Target, a heme NO-binding domain-containing protein from Verrucomicrobiota (possibly a single domain of it): MKGLVFTEFLEMVEEKFGLEVLDRLTSLPCLAEGAAYTSVGNYPHGDMFVMLDELHDAVGLPHKALVLAFSGWLFDAFHRIHPEFFGQIKSSFDFLCGIDSVIHTEVRRLYSDARTPNFEARRLSPDQMVMEYSSWRPFADLAEGLILAATSHFKEDVTIDRQEGVTGDGRSARFVLTLSNQVS

Starting minibinder, 92 residues: HHHPSREERARRRRRLFYLLDRALRRGSEGVTAEFREELRSLLADVDGSSSSAEAIAALLREIVEAFAAKGNVDAARFFAELYEVVLRKLYQ

Predicted starting complex, target first:
Amino acid sequence: MKGLVFTEFLEMVEEKFGLEVLDRLTSLPCLAEGAAYTSVGNYPHGDMFVMLDELHDAVGLPHKALVLAFSGWLFDAFHRIHPEFFGQIKSSFDFLCGIDSVIHTEVRRLYSDARTPNFEARRLSPDQMVMEYSSWRPFADLAEGLILAATSHFKEDVTIDRQEGVTGDGRSARFVLTLSNQVS
Amino acid sequence: HHHPSREERARRRRRLFYLLDRALRRGSEGVTAEFREELRSLLADVDGSSSSAEAIAALLREIVEAFAAKGNVDAARFFAELYEVVLRKLYQ
Repeated sequence: MKGLVFTEFLEMVEEKFGLEVLDRLTSLPCLAEGAAYTSVGNYPHGDMFVMLDELHDAVGLPHKALVLAFSGWLFDAFHRIHPEFFGQIKSSFDFLCGIDSVIHTEVRRLYSDARTPNFEARRLSPDQMVMEYSSWRPFADLAEGLILAATSHFKEDVTIDRQEGVTGDGRSARFVLTLSNQVS
Repeated sequence: HHHPSREERARRRRRLFYLLDRALRRGSEGVTAEFREELRSLLADVDGSSSSAEAIAALLREIVEAFAAKGNVDAARFFAELYEVVLRKLYQ
């Protein structure tokens, strides 16, 4: 998993919960490279779940609430790093339909890890679309949070119906998005 | 004899990489007086013979170039001074 995910997560932890909580997480002995993550490195995704479990214990917030908070943080970081992807996009549906192309073209060229998640997007109507998440990494909750962050960024009222994949382990999920703010 | 423990040295090392990486990602917003003081303190303990010293020097060089490219001469100068400190440790 890309080091950027880890370094953004740790920065969020320091900002929202303070340095003592950050130190508690990064002192866990099982973390790769002694938790000296850099944005350009690659690290086992299991480190994220280990730190998330410890964060849950430290601050008493549910795992999904912490994942949704991080999704908003990570979306804001992506907007800051890649403002060019947002300059001409006016809706979350247009953004989400385009992100699959960006993943296939730019992210794969820059990184040696060929195991990027698969996001497939298909518009059904002006007010409804489907997203299919699949990965060898069980991050369907993060995918849901990123979708919600996108709809919030464009100030849209979107309902998400999540359908679990066959195994129910977070490695796949289908999201049916319905926009409440209809064009008349 | 107040030598830092192995655990404290590991903590300072990961904090150093974290702060340098954050400066590269966030730019000028995070380069406060408190940030500068903490970074100076952490770099004072860098062992020039360690593999970390080369990685730290590489990050500092990239940070200097990034701030210079954006026209932030003050921050670029600050990181260039730290880069020079690390280079002296590497080649002594």

The target site combines a helical surface, bearing acidic E8, E11, E14 and D23 and nonpolar L10 and L22, with a loop running from E33 to S39. Target R80 lies at one edge. The starting binder meets this site through its arginine-rich helix 1. All structures and binding effects described here are computed, not measured. Each round mutates the parent, meaning the best design so far.

## Round 1

In the D21→T variant, predicted recognition of the target is far poorer, and no reliable binding mode emerges. In the parent, D21 of helix 1 rests against target T7, T38 and S39 and hydrogen-bonds to both the side chain and backbone of S39. Neutral, branched threonine probably cannot reproduce the carboxylate's bonding geometry.

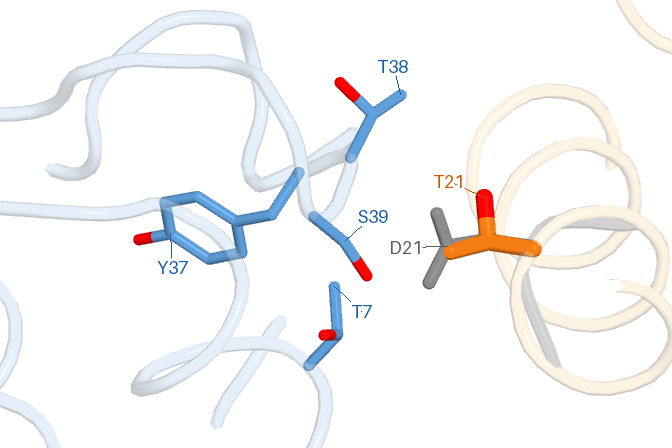
D21→T overlaid on the parent's pose near target T7, T38 and S39, with the old side chain gray, the new one orange and target residues blue. The close-ups each come from a single predicted structure, whose polar contacts are dashed; the description keeps to bonds found in a majority of the models.

## Round 2

The variant combining Y18→K, R22→H and R26→D in helix 1 is modelled as a much weaker binder, with no dependable placement. The parent's Y18 covers target L10, E11 and L22 and hydrogen-bonds to E14, while R22 and R26 form salt bridges with E14 and E11. Removing the ring and making the binder less positive beside these glutamates could both be costly.

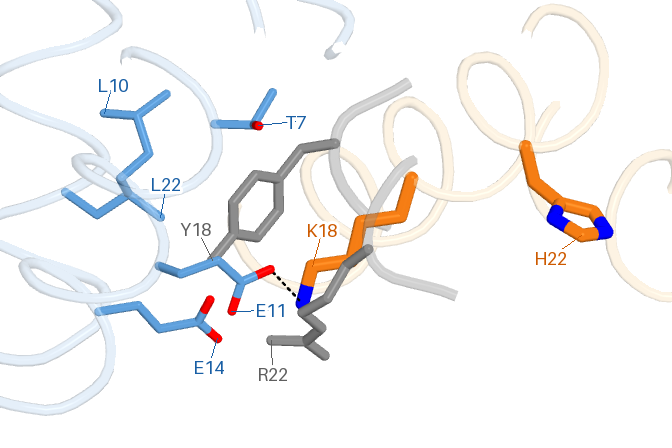
Y18→K and R22→H with target L10, E11, E14 and L22.

## Round 3

With R14→K, Y18→R and R22→L, the binder is expected to lose much of its affinity, and its position becomes uncertain. The parent's R14, also in helix 1, hydrogen-bonds to target T26 and S27. Elsewhere, arginine brings charge to the leucines that Y18 covered, and leucine cannot replace the salt bridge from R22 to target E14. No one mutation can be singled out.

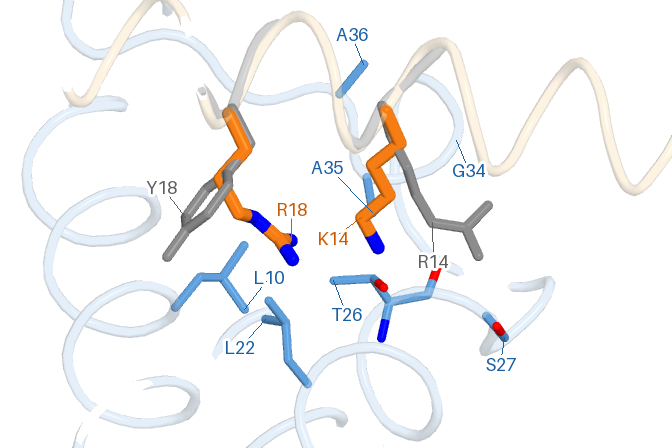
R14→K and Y18→R overlaid on the parent's pose near target L10, L22, T26 and S27.

## Round 4

The predicted interaction between the target and the R14→S variant suffers severely, leaving no trustworthy complex. Besides its hydrogen bonds, the parent's R14 lies along target T26, A35 and A36. Serine is probably too short to span helix and loop in this way.

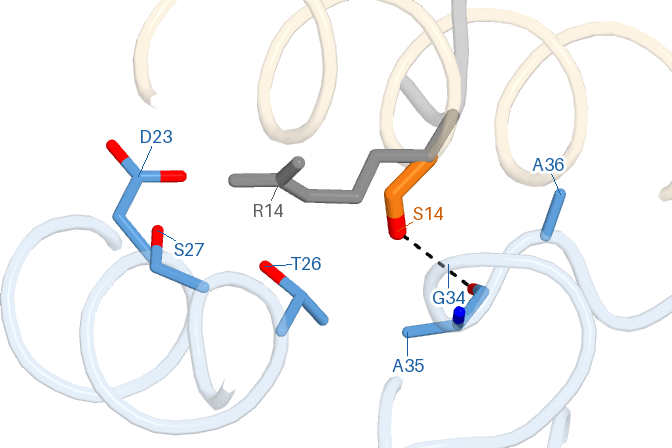
R14→S with target T26, S27, A35 and A36.

## Round 5

In the A55→K variant, computed recognition of the target is better. A55, in helix 3, has no persistent target contact, whereas lysine just grazes target E33, and binder R11 now also leans against target D23. A positive charge near the acidic loop residue plausibly helps, although the contact is slight. This variant becomes the parent.

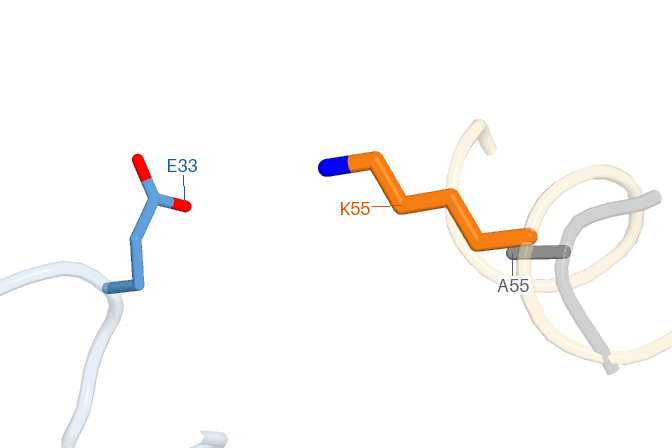
A55→K with target E33.

## Round 6

Modelled with the target, the variant carrying L20→I, R26→H and S52→F appears a far weaker binder and finds no settled position. Histidine gives up the charge that paired R26 with target E11. Neither L20 in helix 1 nor S52 in helix 3 steadily touches the target, so any harm from those mutations may be indirect.

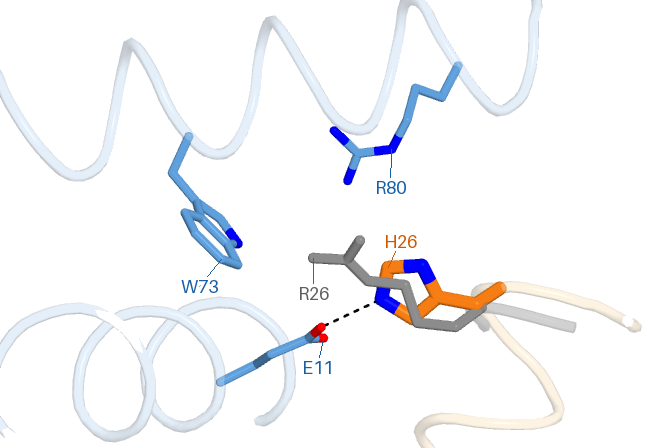
R26→H with target E11, W73 and R80.

## Round 7

Combining D21→T, R25→N and R26→Y is predicted to reduce affinity sharply, and the binder cannot be reliably placed. In the parent, the two helix 1 arginines supply salt bridges, R25 to target E8 and E11, and R26 to E11. Neutral replacements cannot form these, but D21→T was already damaging alone and may suffice to explain the result.

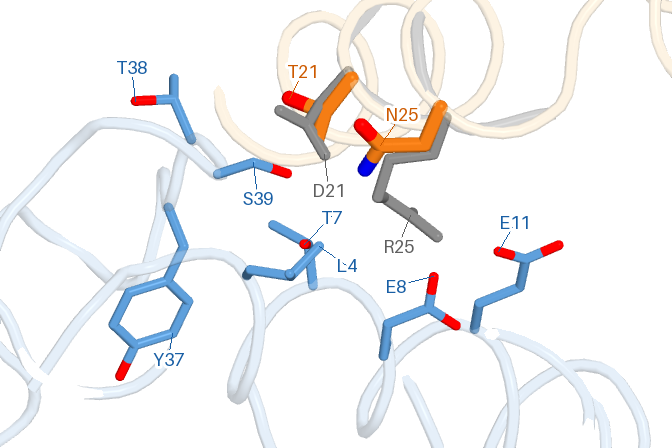
R25→N and D21→T overlaid on the parent's pose near target T7, E8, E11 and S39.

## Round 8

With F17→I, R26→H and A75→N, the modelled interaction benefits. In helix 1, I17 keeps the phenylalanine's contact with target A36 but not with T38. H26 lies against target E11 and hydrogen-bonds to it, replacing a salt bridge but perhaps relieving repulsion from target R80. N75, in helix 4, makes no lasting contact.

Binder K55 now reaches target T38 and the A36 backbone, and R25 bonds to S39, while R13 loses a bond to the E33 backbone. Credit cannot be divided, particularly as R26→H also featured in round 6. All three mutations are carried forward.

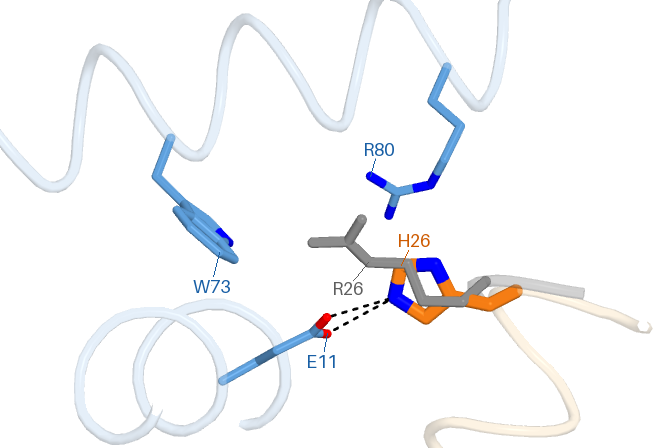
R26→H with target E11, W73 and R80.

## Round 9

In the variant with Y18→R, H26→R and K55→A, predicted recognition is much poorer. R18 forms salt bridges with target E11 and E14 but no longer covers L10. R26 pairs with target E8 while again approaching R80. A55 forfeits the lysine's loop contacts, including a salt bridge to E33. The new charge pairs apparently do not offset these combined losses.

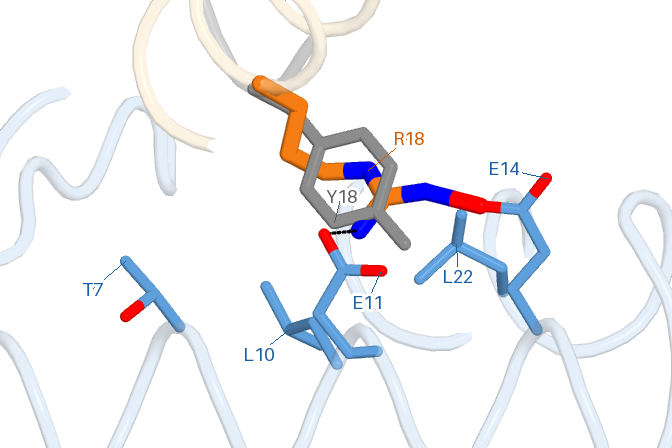
Y18→R with target L10, E11, E14 and L22.

## Round 10

The Y18→M, H26→A variant is, in the model, a much weaker binder. Methionine still touches target L10, E11 and L22 but lacks the hydrogen bond to E14, and alanine loses hold of E11. Binder R25 also slips from target T7 and S39. A flexible chain may seat the helix less well than a ring, though the loss of H26 could matter as much.

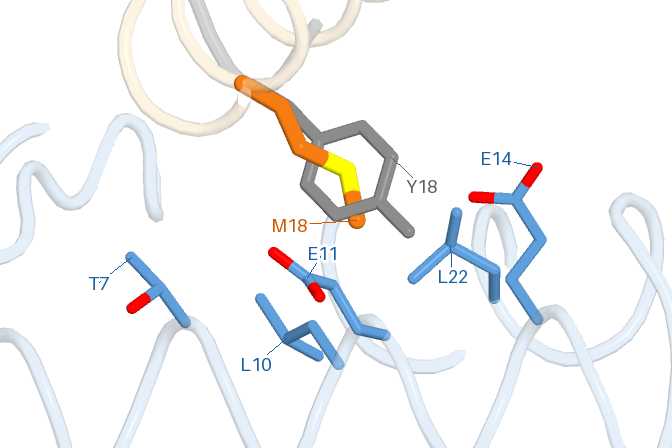
Y18→M with target L10, E11, E14 and L22.

## Round 11

The variant with P4→F, Y18→R and I63→V is expected to lose considerable affinity. Binder positions 4, in a loop, and 63, in helix 3, have no steady target contact before or after. R18 pairs with target E11 and E14 but abandons both leucines, and H26 shifts its hydrogen bond from E11 to R80. Lost nonpolar contact at position 18 is a likely cause, though it is not isolated.

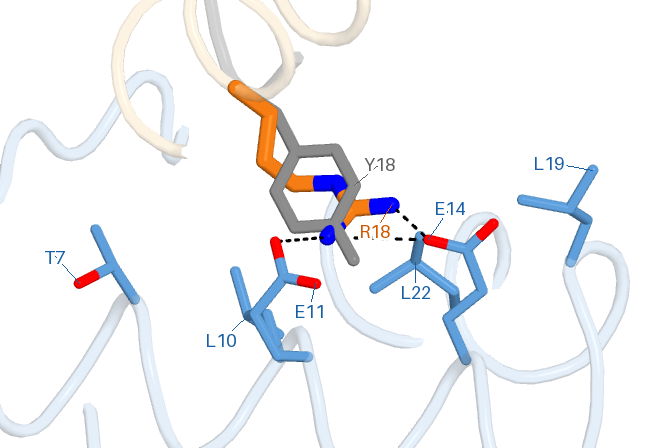
Y18→R with target L10, E11, E14 and L22.

## Round 12

The computed interaction suffers greatly with R25→N. Asparagine keeps the hydrogen bond to target S39 but loses the salt bridges to E8 and E11 and the contact with T7. Binder K55 also leaves target T38. Arginine's reach and charge seem to outweigh any repulsion from nearby target R80.

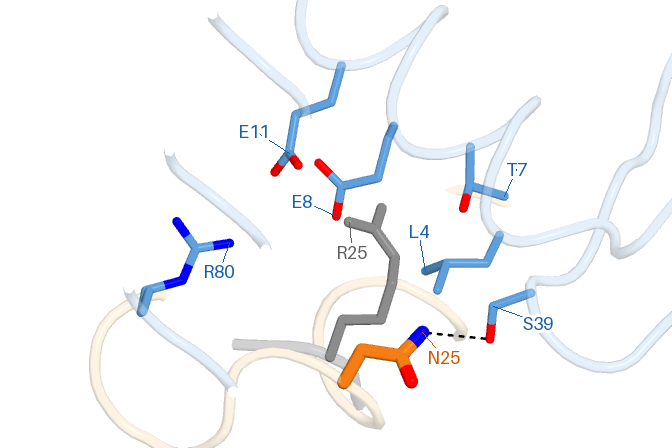
R25→N with target T7, E8, E11, S39 and R80.

## Round 13

In the R14→K, Y18→F variant, predicted recognition is essentially intact. Lysine loses the bonds to the target T26 and S27 side chains, but bonds to the backbone of T26 and G34 and lies along A35 and A36. Phenylalanine covers target L10, E11 and L22 without bonding to E14. This suggests that the ring matters more than the hydroxyl, and that either long, basic residue can serve at position 14. The parent is retained.

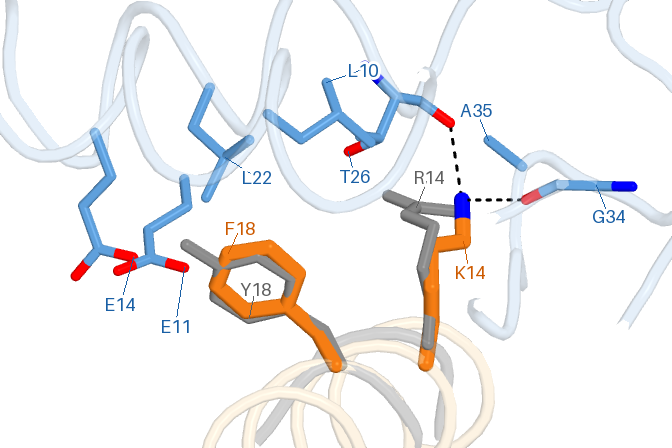
R14→K and Y18→F with target L10, L22, T26, G34 and A35.

## Round 14

Modelling makes the variant with R15→L, I17→V and H26→I a far weaker binder, with no credible docked arrangement. These helix 1 mutations remove the groups that form a salt bridge with target E14 and a hydrogen bond with E11, and shorten the side chain facing A36. Nonpolar residues probably suit these glutamates poorly, but the effects are not separable.

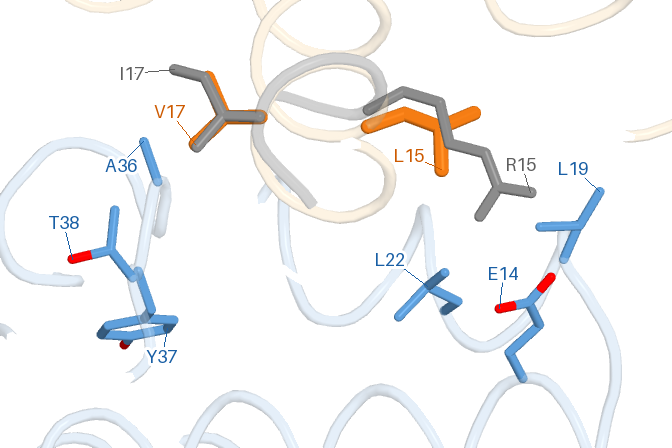
I17→V and R15→L with target E14, L19, L22 and A36.

## Round 15

The R36→V, R61→Q variant is predicted to gain affinity. Neither binder position, in helices 2 and 3 respectively, makes steady target contact before or after mutation, so contacts do not explain the gain. Both mutations are kept.

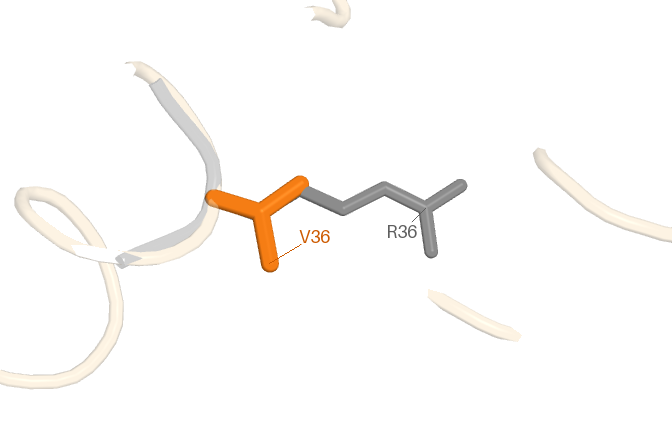
R36→V, with no target residue close enough to be drawn.

## Final design

The best design overall comes from round 15 and carries F17→I, R26→H, R36→V, A55→K, R61→Q and A75→N. Its interface is modelled with confidence, and it is predicted to bind far better than the starting design.

Final sequence: HHHPSREERARRRRRLIYLLDRALRHGSEGVTAEFVEELRSLLADVDGSSSSAEKIAALLQEIVEAFAAKGNVDNARFFAELYEVVLRKLYQ

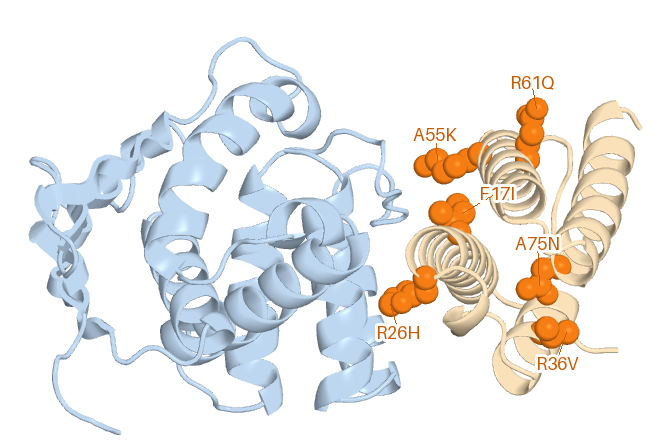
The final complex, with the target pale blue, the binder pale orange and side chains that differ from the start as orange spheres.

The predictions favor a binder whose helix 1 presents basic residues around an aromatic core. Single mutations support aspartate at position 21, bonding to target S39, arginine at 25, pairing with target E8 and E11, and a long side chain at 14, between target T26 and the loop. They also favor lysine at 55 in helix 3, facing target E33.

Evidence from combined mutations favors tyrosine or phenylalanine at 18, over target L10 and L22. It is also consistent with arginines at 15 and 22 beside target E14, isoleucine at 17 against A36, and histidine at 26 between E11 and R80. The changes to avoid, on these predictions, are shortening position 14, neutralizing 21 or 25, and giving up the ring at 18, even in exchange for new salt bridges.